Researcher: The target is a bacterial DUF2218 domain-containing protein, possibly just one domain of it.

Target sequence: MTPRTSLARVATASPARYLGQLCKHFAHRIPAAHDAESGWIEFPFGRCDLAADGEVLAMSVAAANDEDLARMEDVIARHLVRFAFREPPEIVWQRGEG

Starting nanobody, numbered sequentially: QVKLEESGGGLVQAGGSLRLSCAASGSPISRYDVGWFRQAPGKEREFVADIDSGGGSTYYADSVKGRFTIYRDNYKNTVYLQMNSLKPEDTAVYYCNAIRPGSLTLYWGQGTQVTVSS

The predicted pose of the binder on its target:
Amino acid sequence: MTPRTSLARVATASPARYLGQLCKHFAHRIPAAHDAESGWIEFPFGRCDLAADGEVLAMSVAAANDEDLARMEDVIARHLVRFAFREPPEIVWQRGEG
Amino acid sequence: QVKLEESGGGLVQAGGSLRLSCAASGSPISRYDVGWFRQAPGKEREFVADIDSGGGSTYYADSVKGRFTIYRDNYKNTVYLQMNSLKPEDTAVYYCNAIRPGSLTLYWGQGTQVTVSS
Repeated sequence: MTPRTSLARVATASPARYLGQLCKHFAHRIPAAHDAESGWIEFPFGRCDLAADGEVLAMSVAAANDEDLARMEDVIARHLVRFAFREPPEIVWQRGEG
Repeated sequence: QVKLEESGGGLVQAGGSLRLSCAASGSPISRYDVGWFRQAPGKEREFVADIDSGGGSTYYADSVKGRFTIYRDNYKNTVYLQMNSLKPEDTAVYYCNAIRPGSLTLYWGQGTQVTVSS
């Protein structure tokens, strides 16, 4: 099965902080782990991989189909917006070629 | 859309308890992820707790874990924050916010003051 993918590269002064907040938020309920510069979250309907590099938070989501991919984009973006309320992020998803 | 109004704040002695309410109007609160944040004097607003719209999964800041409990009552259209074993460092204005699946619009209440005396 070829996964559907989407990537958002979010400009922020605090990419590692938000990466950690996202992973820690979900780890109580589903598999998730992180270190200072990378992390992942494994949902029942898809997977998110995160990387902090300079002033960029890279968020990569993958799912088996377009419906679940949209679900992944939505859940990750909503939580980032919540944590980054002081400096609302610009989140633009670029879907992989499908 | 949704309007949020916090209540239940007040003055309480250290070790005491308060229950904050985040009452929603205009939309069912069950459709939203709802969070509590707080802002102490001279500090920036910080995360306290949240409850997700789906299965109601909860998450807490380390500083309040074990002392605070967030829960939702759909019939009263309200999310509560039960705060036990309060400490002076919990003194802050407490805000709730809401965001729903399919939208990135974040709604805020006006806040309720909690003051914990030593």

Modeller: All structures and binding changes here are computed predictions, not laboratory measurements.

Researcher: What does Thr58Gln do in the binder's CDR2, where threonine has no steady target contact?

Modeller: It is predicted to be tolerated, without a gain, so the starting sequence remains the working design. Glutamine only grazes the target's Arg29, which may explain the indifference, although binder Asp50 gains a hydrogen bond to target His25.

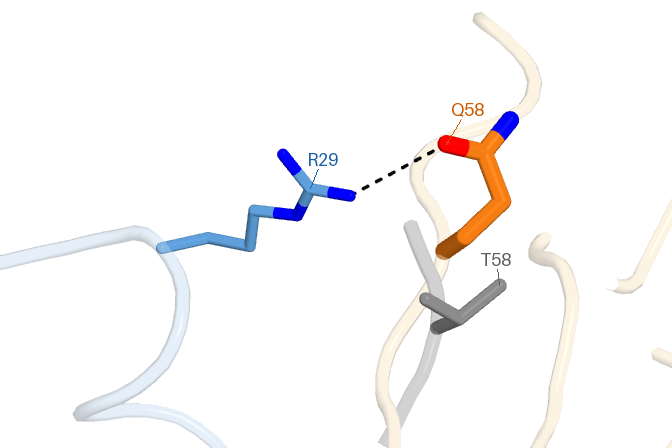
Thr58Gln beside target Arg29, with the old side chain gray, the new one orange and target residues blue. Dashes in these pictures mark polar contacts in a single prediction; some don't hold up in repeat predictions, and the text doesn't count them.

Researcher: Take Tyr59Asn, Arg100Asn and Leu104Thr together. Tyr59 rests against the target's Lys24, His25 and His28, Arg100 brushes its Arg78, and Leu104 covers its Ala77, Arg78 and Val81.

Modeller: Predicted affinity falls sharply, and the mutant is dropped. No reliable binding arrangement emerges. Shrinking two packing side chains could be responsible, but the replacements cannot be judged separately.

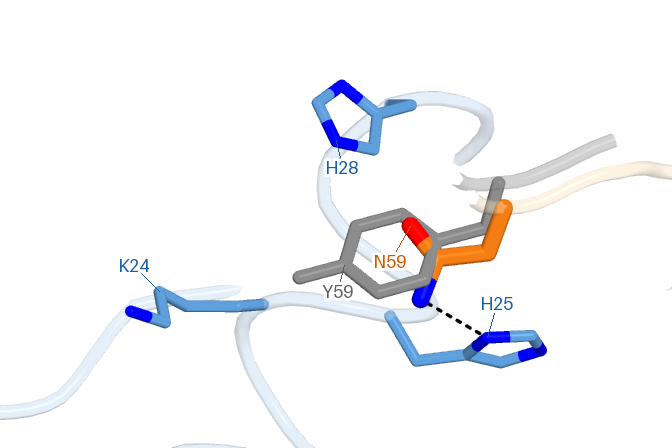
Tyr59Asn with target Lys24, His25 and His28.

Researcher: And Ile99Asp with Leu104Ala? Both CDR3 residues lie against the target's Arg78 and Val81, and the leucine also meets Ala77.

Modeller: The pair is predicted to be severely damaging and is discarded. Its placement is uncertain, plausibly because a charge and a methyl group make poor cover for the target's nonpolar Val81.

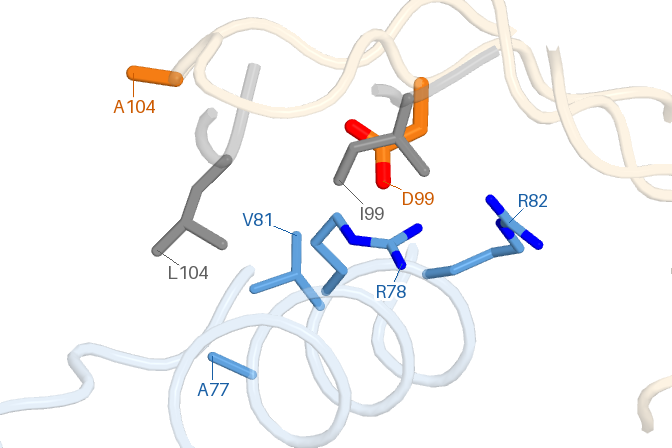
Ile99Asp and Leu104Ala with target Ala77, Arg78, Val81 and Arg82.

Researcher: What about Leu104Thr alone, at that same Ala77, Arg78 and Val81 patch on the target?

Modeller: It underperforms in silico, so leucine stays. Of those residues, threonine keeps only Val81, and binder Tyr59 loses target Lys24. The shorter side chain probably lacks reach.

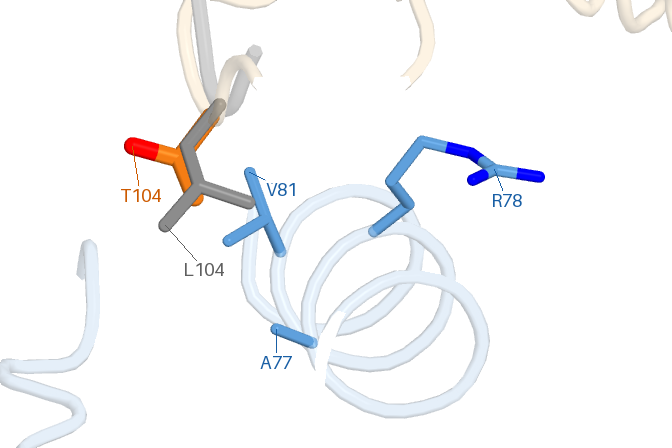
Leu104Thr with target Ala77, Arg78 and Val81.

Researcher: Suppose we combine Asp50Glu, Asn97Gln and Leu104Arg. Asp50 forms a salt bridge with the target's Arg82, Asn97 hardly meets that arginine, and Leu104 sits on the patch just described.

Modeller: Predicted affinity rises, and this becomes the working design. Glu50 keeps the salt bridge and hydrogen-bonds to target His25 and His79. Gln97 packs against Arg82 and hydrogen-bonds to its side chain and backbone. Arg104 lies on target Val81 and Ile91, bonding to the latter's backbone. Binder Tyr59 trades target Lys24 for Arg29, while binder Tyr60 and Lys65 pick up His28. Longer side chains seem to bring polar groups within range, though the credit is shared.

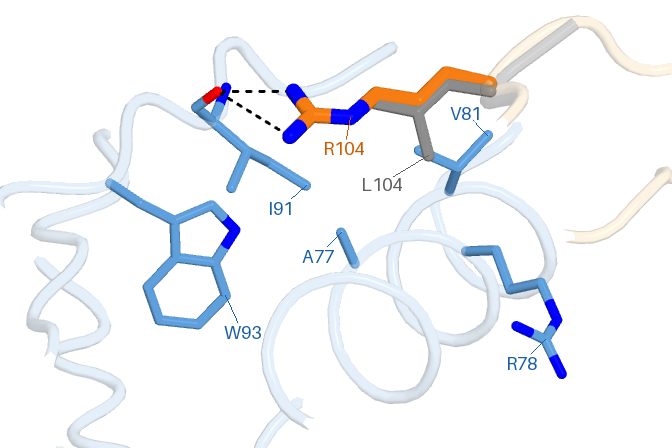
Leu104Arg with target Ala77, Arg78, Val81, Ile91 and Trp93.

Researcher: How do Tyr59Trp and Ser103Arg fare? Tyr59 now leans on the target's His25 and Arg29, while Ser103 skims its Asp74 and Arg78.

Modeller: They are predicted to be damaging, and neither is kept. Tryptophan adds target Phe26, Arg103 remains peripheral, and binder Lys65 loses target His28. The larger ring may shift the fit, but these contacts do not settle the cause.

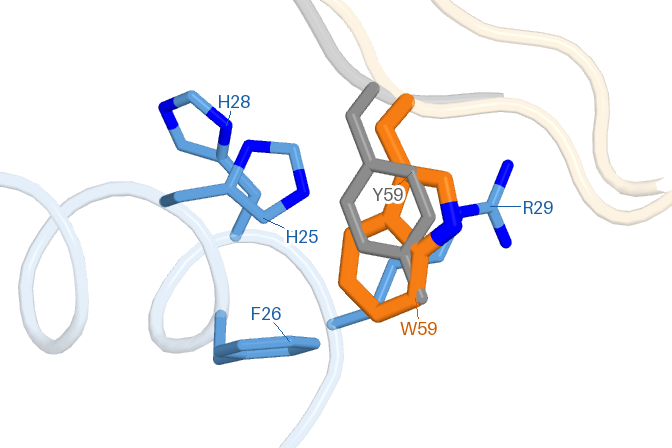
Tyr59Trp with target His25, Phe26, His28 and Arg29.

Researcher: Consider Gly35Asn, Glu50Asp and Ser57Ile. Gly35 in CDR1 grazes the target's Arg82, Glu50 links its His25, His79 and Arg82, and Ser57 touches its Arg29.

Modeller: This mutant underperforms badly in silico and is set aside, with no dependable pose. Shortening the acid could weaken its network, yet the starting design manages with aspartate, so added bulk at 35 or 57 is also suspect.

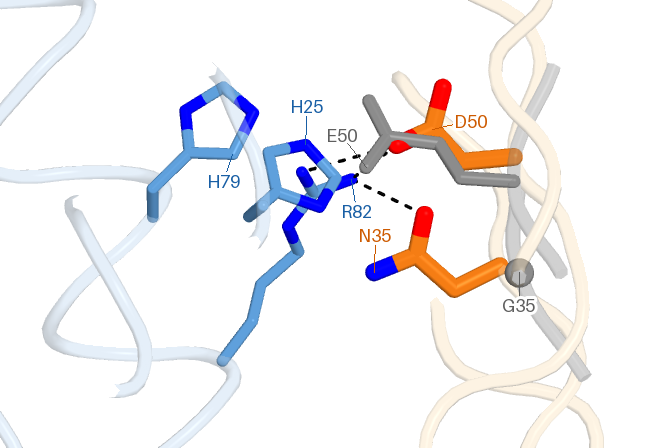
Glu50Asp and Gly35Asn with target His25, His79 and Arg82.

Researcher: What of Ser57Ala with Thr58Gln? Ser57 contacts the target's Arg29, and Thr58 now hydrogen-bonds to it through both backbone and side chain.

Modeller: The combination is predicted to be advantageous, and both enter the working design. Ala57 retains the packing, Gln58 retains the backbone bond, and binder Tyr59 gains target Phe26. Neither hydroxyl appears necessary. Thr58Gln alone made no difference earlier, but the background has changed, so alanine cannot take sole credit.

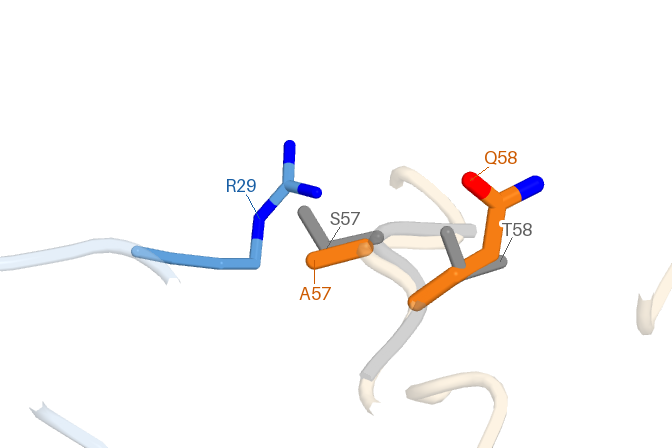
Thr58Gln and Ser57Ala beside target Arg29.

Researcher: Next come Gln58Thr, Ile99Lys and Arg104Thr. Gln58's backbone holds the target's Arg29, Ile99 meets its Arg78, Val81 and Arg82, and Arg104 spans its Val81 and Ile91.

Modeller: Predicted affinity falls steeply, leaving the working design unchanged. The complex cannot be placed confidently. Lysine may be repelled by the target's arginines, and threonine at 104 has already underperformed alone.

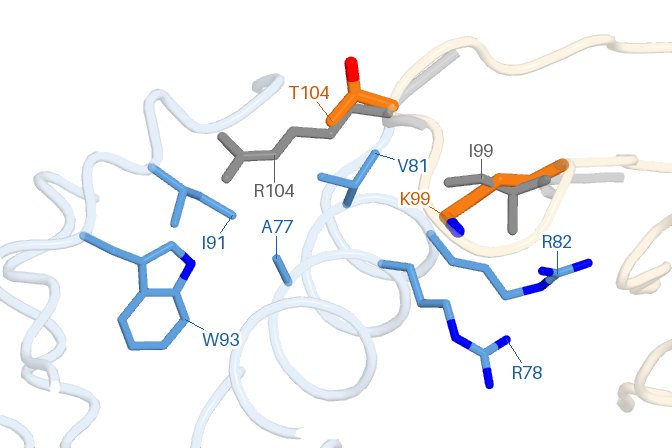
Ile99Lys and Arg104Thr with target Ala77, Arg78, Val81, Arg82, Ile91 and Trp93.

Researcher: And Gln97Leu, Arg100Ser and Gly102Glu in CDR3? Gln97 hydrogen-bonds to the target's Arg82, Arg100 brushes its Arg78, and Gly102's backbone bonds to its Asp74.

Modeller: These are predicted to be very damaging and go no further. Without a trustworthy pose I can only infer why: leucine cannot make glutamine's side-chain bonds, and glutamate brings negative charge near Asp74.

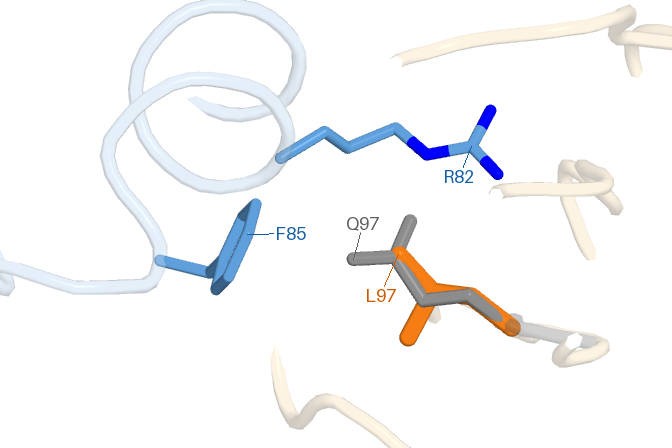
Gln97Leu, laid onto the earlier design's pose, with target Arg82 and Phe85.

Researcher: What happens with Tyr59Arg and Gly102Leu? The tyrosine sits against the target's His25, Phe26 and Arg29, and the glycine bonds to its Asp74.

Modeller: The mutant underperforms heavily in silico, so we keep both originals. No convincing complex forms. Arginine could repel target Arg29, or leucine could crowd the CDR3 turn.

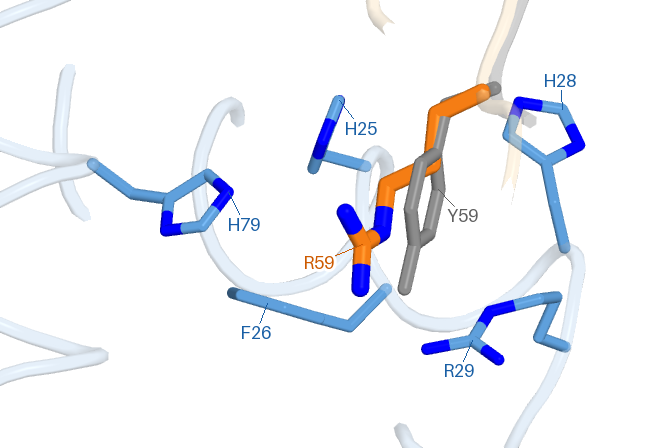
Tyr59Arg with target His25, Phe26, His28, Arg29 and His79.

Researcher: How about Gln58Tyr with Ile99Asp? Gln58 has its backbone bond to the target's Arg29, and Ile99 nestles among its Arg78, Val81 and Arg82.

Modeller: Predicted affinity falls a long way, and we pass over this pair. The pose is unresolved. Aspartate might seem suited to the arginines, but nonpolar packing may matter more there; tyrosine could also contribute.

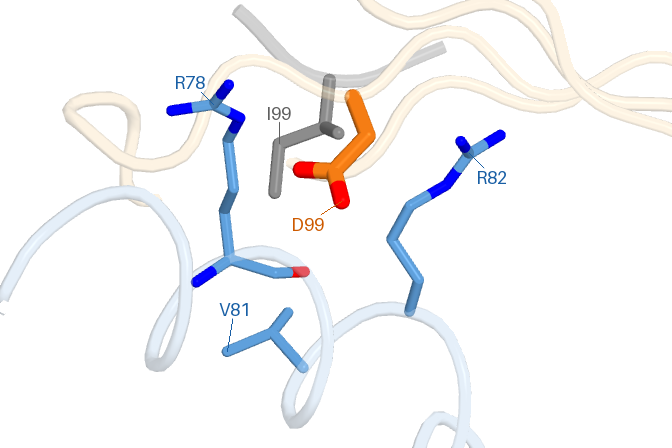
Ile99Asp, laid onto the earlier design's pose, with target Arg78, Val81 and Arg82.

Researcher: Then Glu50Tyr and Gly102His? Glu50 ties together the target's His25, His79 and Arg82, while Gly102 bonds to its Asp74.

Modeller: Together they are predicted to be highly damaging, and are rejected. No pose is credible. Tyrosine cannot form the salt bridge, and histidine may not fit where glycine does.

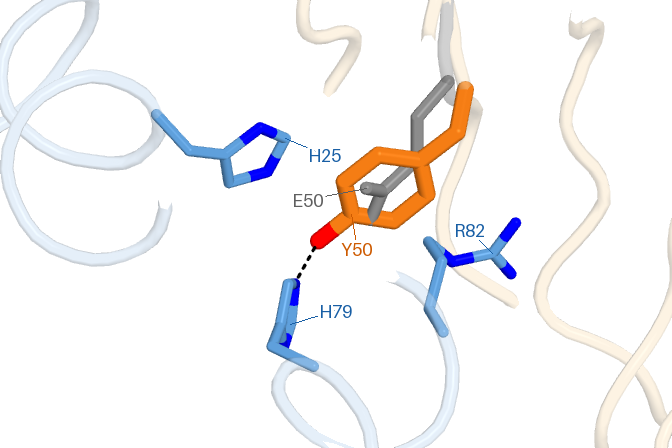
Glu50Tyr with target His25, His79 and Arg82.

Researcher: Take Tyr59Ala, Ile99Val and Gly102Lys. On the target, Tyr59 covers His25, Phe26 and Arg29, Ile99 covers Arg78, Val81 and Arg82, and Gly102 meets Asp74.

Modeller: This underperforms by a wide margin in silico, and nothing carries forward. Its arrangement is uncertain. Packing is probably lost at two sites, and any attraction between lysine and Asp74 seems insufficient to compensate.

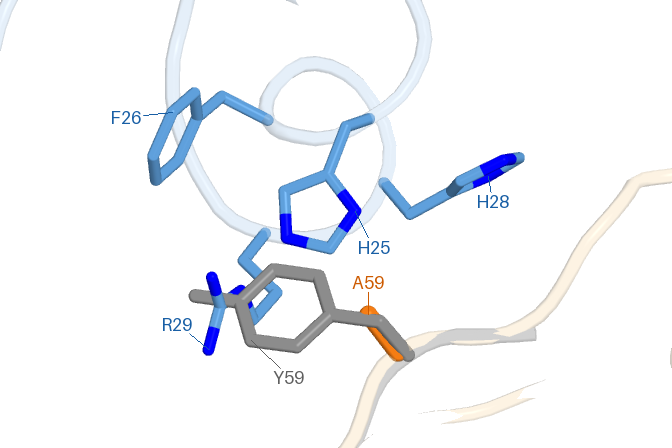
Tyr59Ala with target His25, Phe26, His28 and Arg29.

Researcher: What does Tyr59Leu do by itself, replacing the ring against the target's His25, Phe26 and Arg29?

Modeller: Predicted affinity falls greatly, so tyrosine stays. Leucine reaches only His25. The binder also loses Glu44's salt bridge to target Arg17, Phe47's packing on His25 and Gln58's bond to Arg29. Tyrosine's flat ring probably steadies this whole region in a way that hydrophobicity alone cannot.

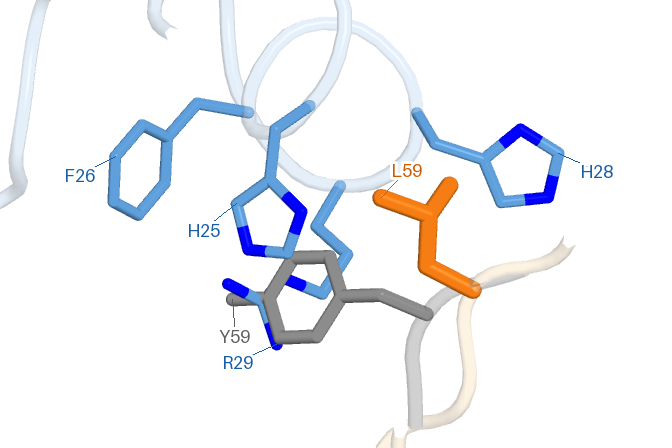
Tyr59Leu with target His25, Phe26, His28 and Arg29.

Researcher: And Val34Ile in CDR1, where valine scarcely touches the target's Arg82?

Modeller: It outperforms the working design in silico and replaces it. Isoleucine is just as marginal to the interface, and binder Glu50 and Leu106 lose packing against Arg82. The contacts do not explain the gain; better packing inside the nanobody is one possibility.

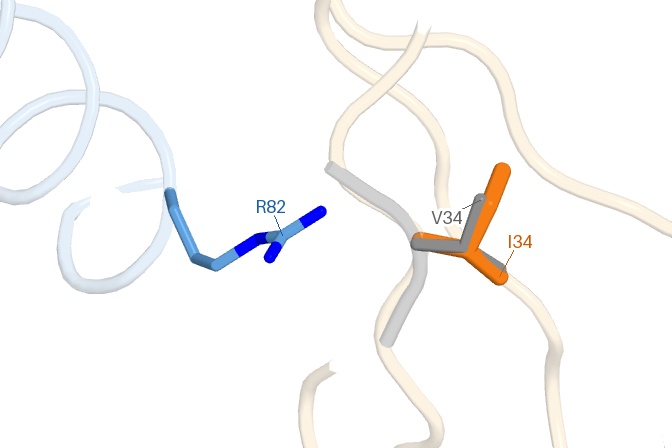
Val34Ile near target Arg82.

Researcher: What about Arg104His? The arginine rests on the target's Val81 and Ile91 and bonds to Ile91's backbone.

Modeller: It is predicted to be damaging, so arginine remains. Histidine keeps Val81 but loses Ile91 entirely, apparently being too short to reach that loop.

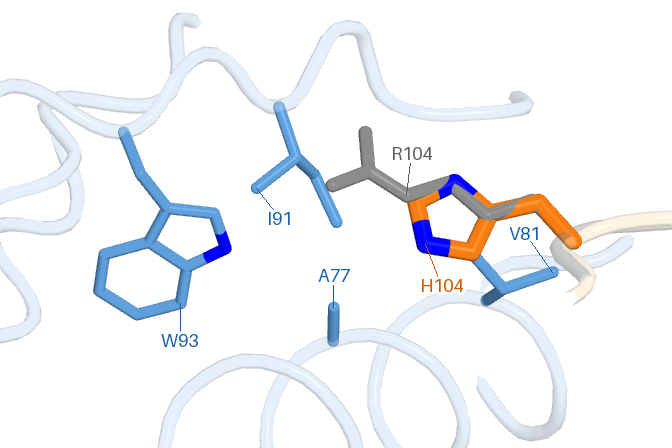
Arg104His with target Ala77, Val81, Ile91 and Trp93.

Researcher: Which design comes out best overall?

Modeller: The one carrying Val34Ile, Asp50Glu, Ser57Ala, Thr58Gln, Asn97Gln and Leu104Arg. It far outperforms the start in silico, with moderate confidence in its interface.

Its sequence is: QVKLEESGGGLVQAGGSLRLSCAASGSPISRYDIGWFRQAPGKEREFVAEIDSGGGAQYYADSVKGRFTIYRDNYKNTVYLQMNSLKPEDTAVYYCQAIRPGSRTLYWGQGTQVTVSS

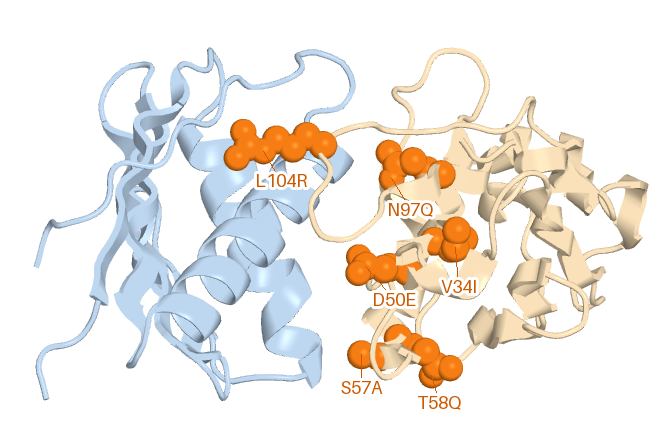
The final complex, with the target pale blue, the binder pale orange and side chains that differ from the start as orange spheres.

Researcher: So what does this target want from a binder?

Modeller: The predictions favor acidic and polar partners for its arginine-rich surface: binder Glu50 and Gln97 around target Arg82, Asp33 at Arg78, and Glu44 at Arg17 and Arg86. Binder Phe37, Arg45, Leu106 and Trp108 cover target Phe85, though those positions, like 33 and 44, are never varied. The clearest predicted preferences are tyrosine at 59, against target His25, Phe26 and Arg29, and a long side chain at 104, with arginine reaching Ile91. Isoleucine at 34 is favored for unclear reasons.

Evidence from combined replacements, which is less certain, favors nonpolar Ile99 against target Val81, glycine at 102 beside Asp74, and a small residue at 57. The predictions argue against losing the ring at 59 or shortening 104 and, more tentatively, against charge at 99 or bulk at 50 and 102.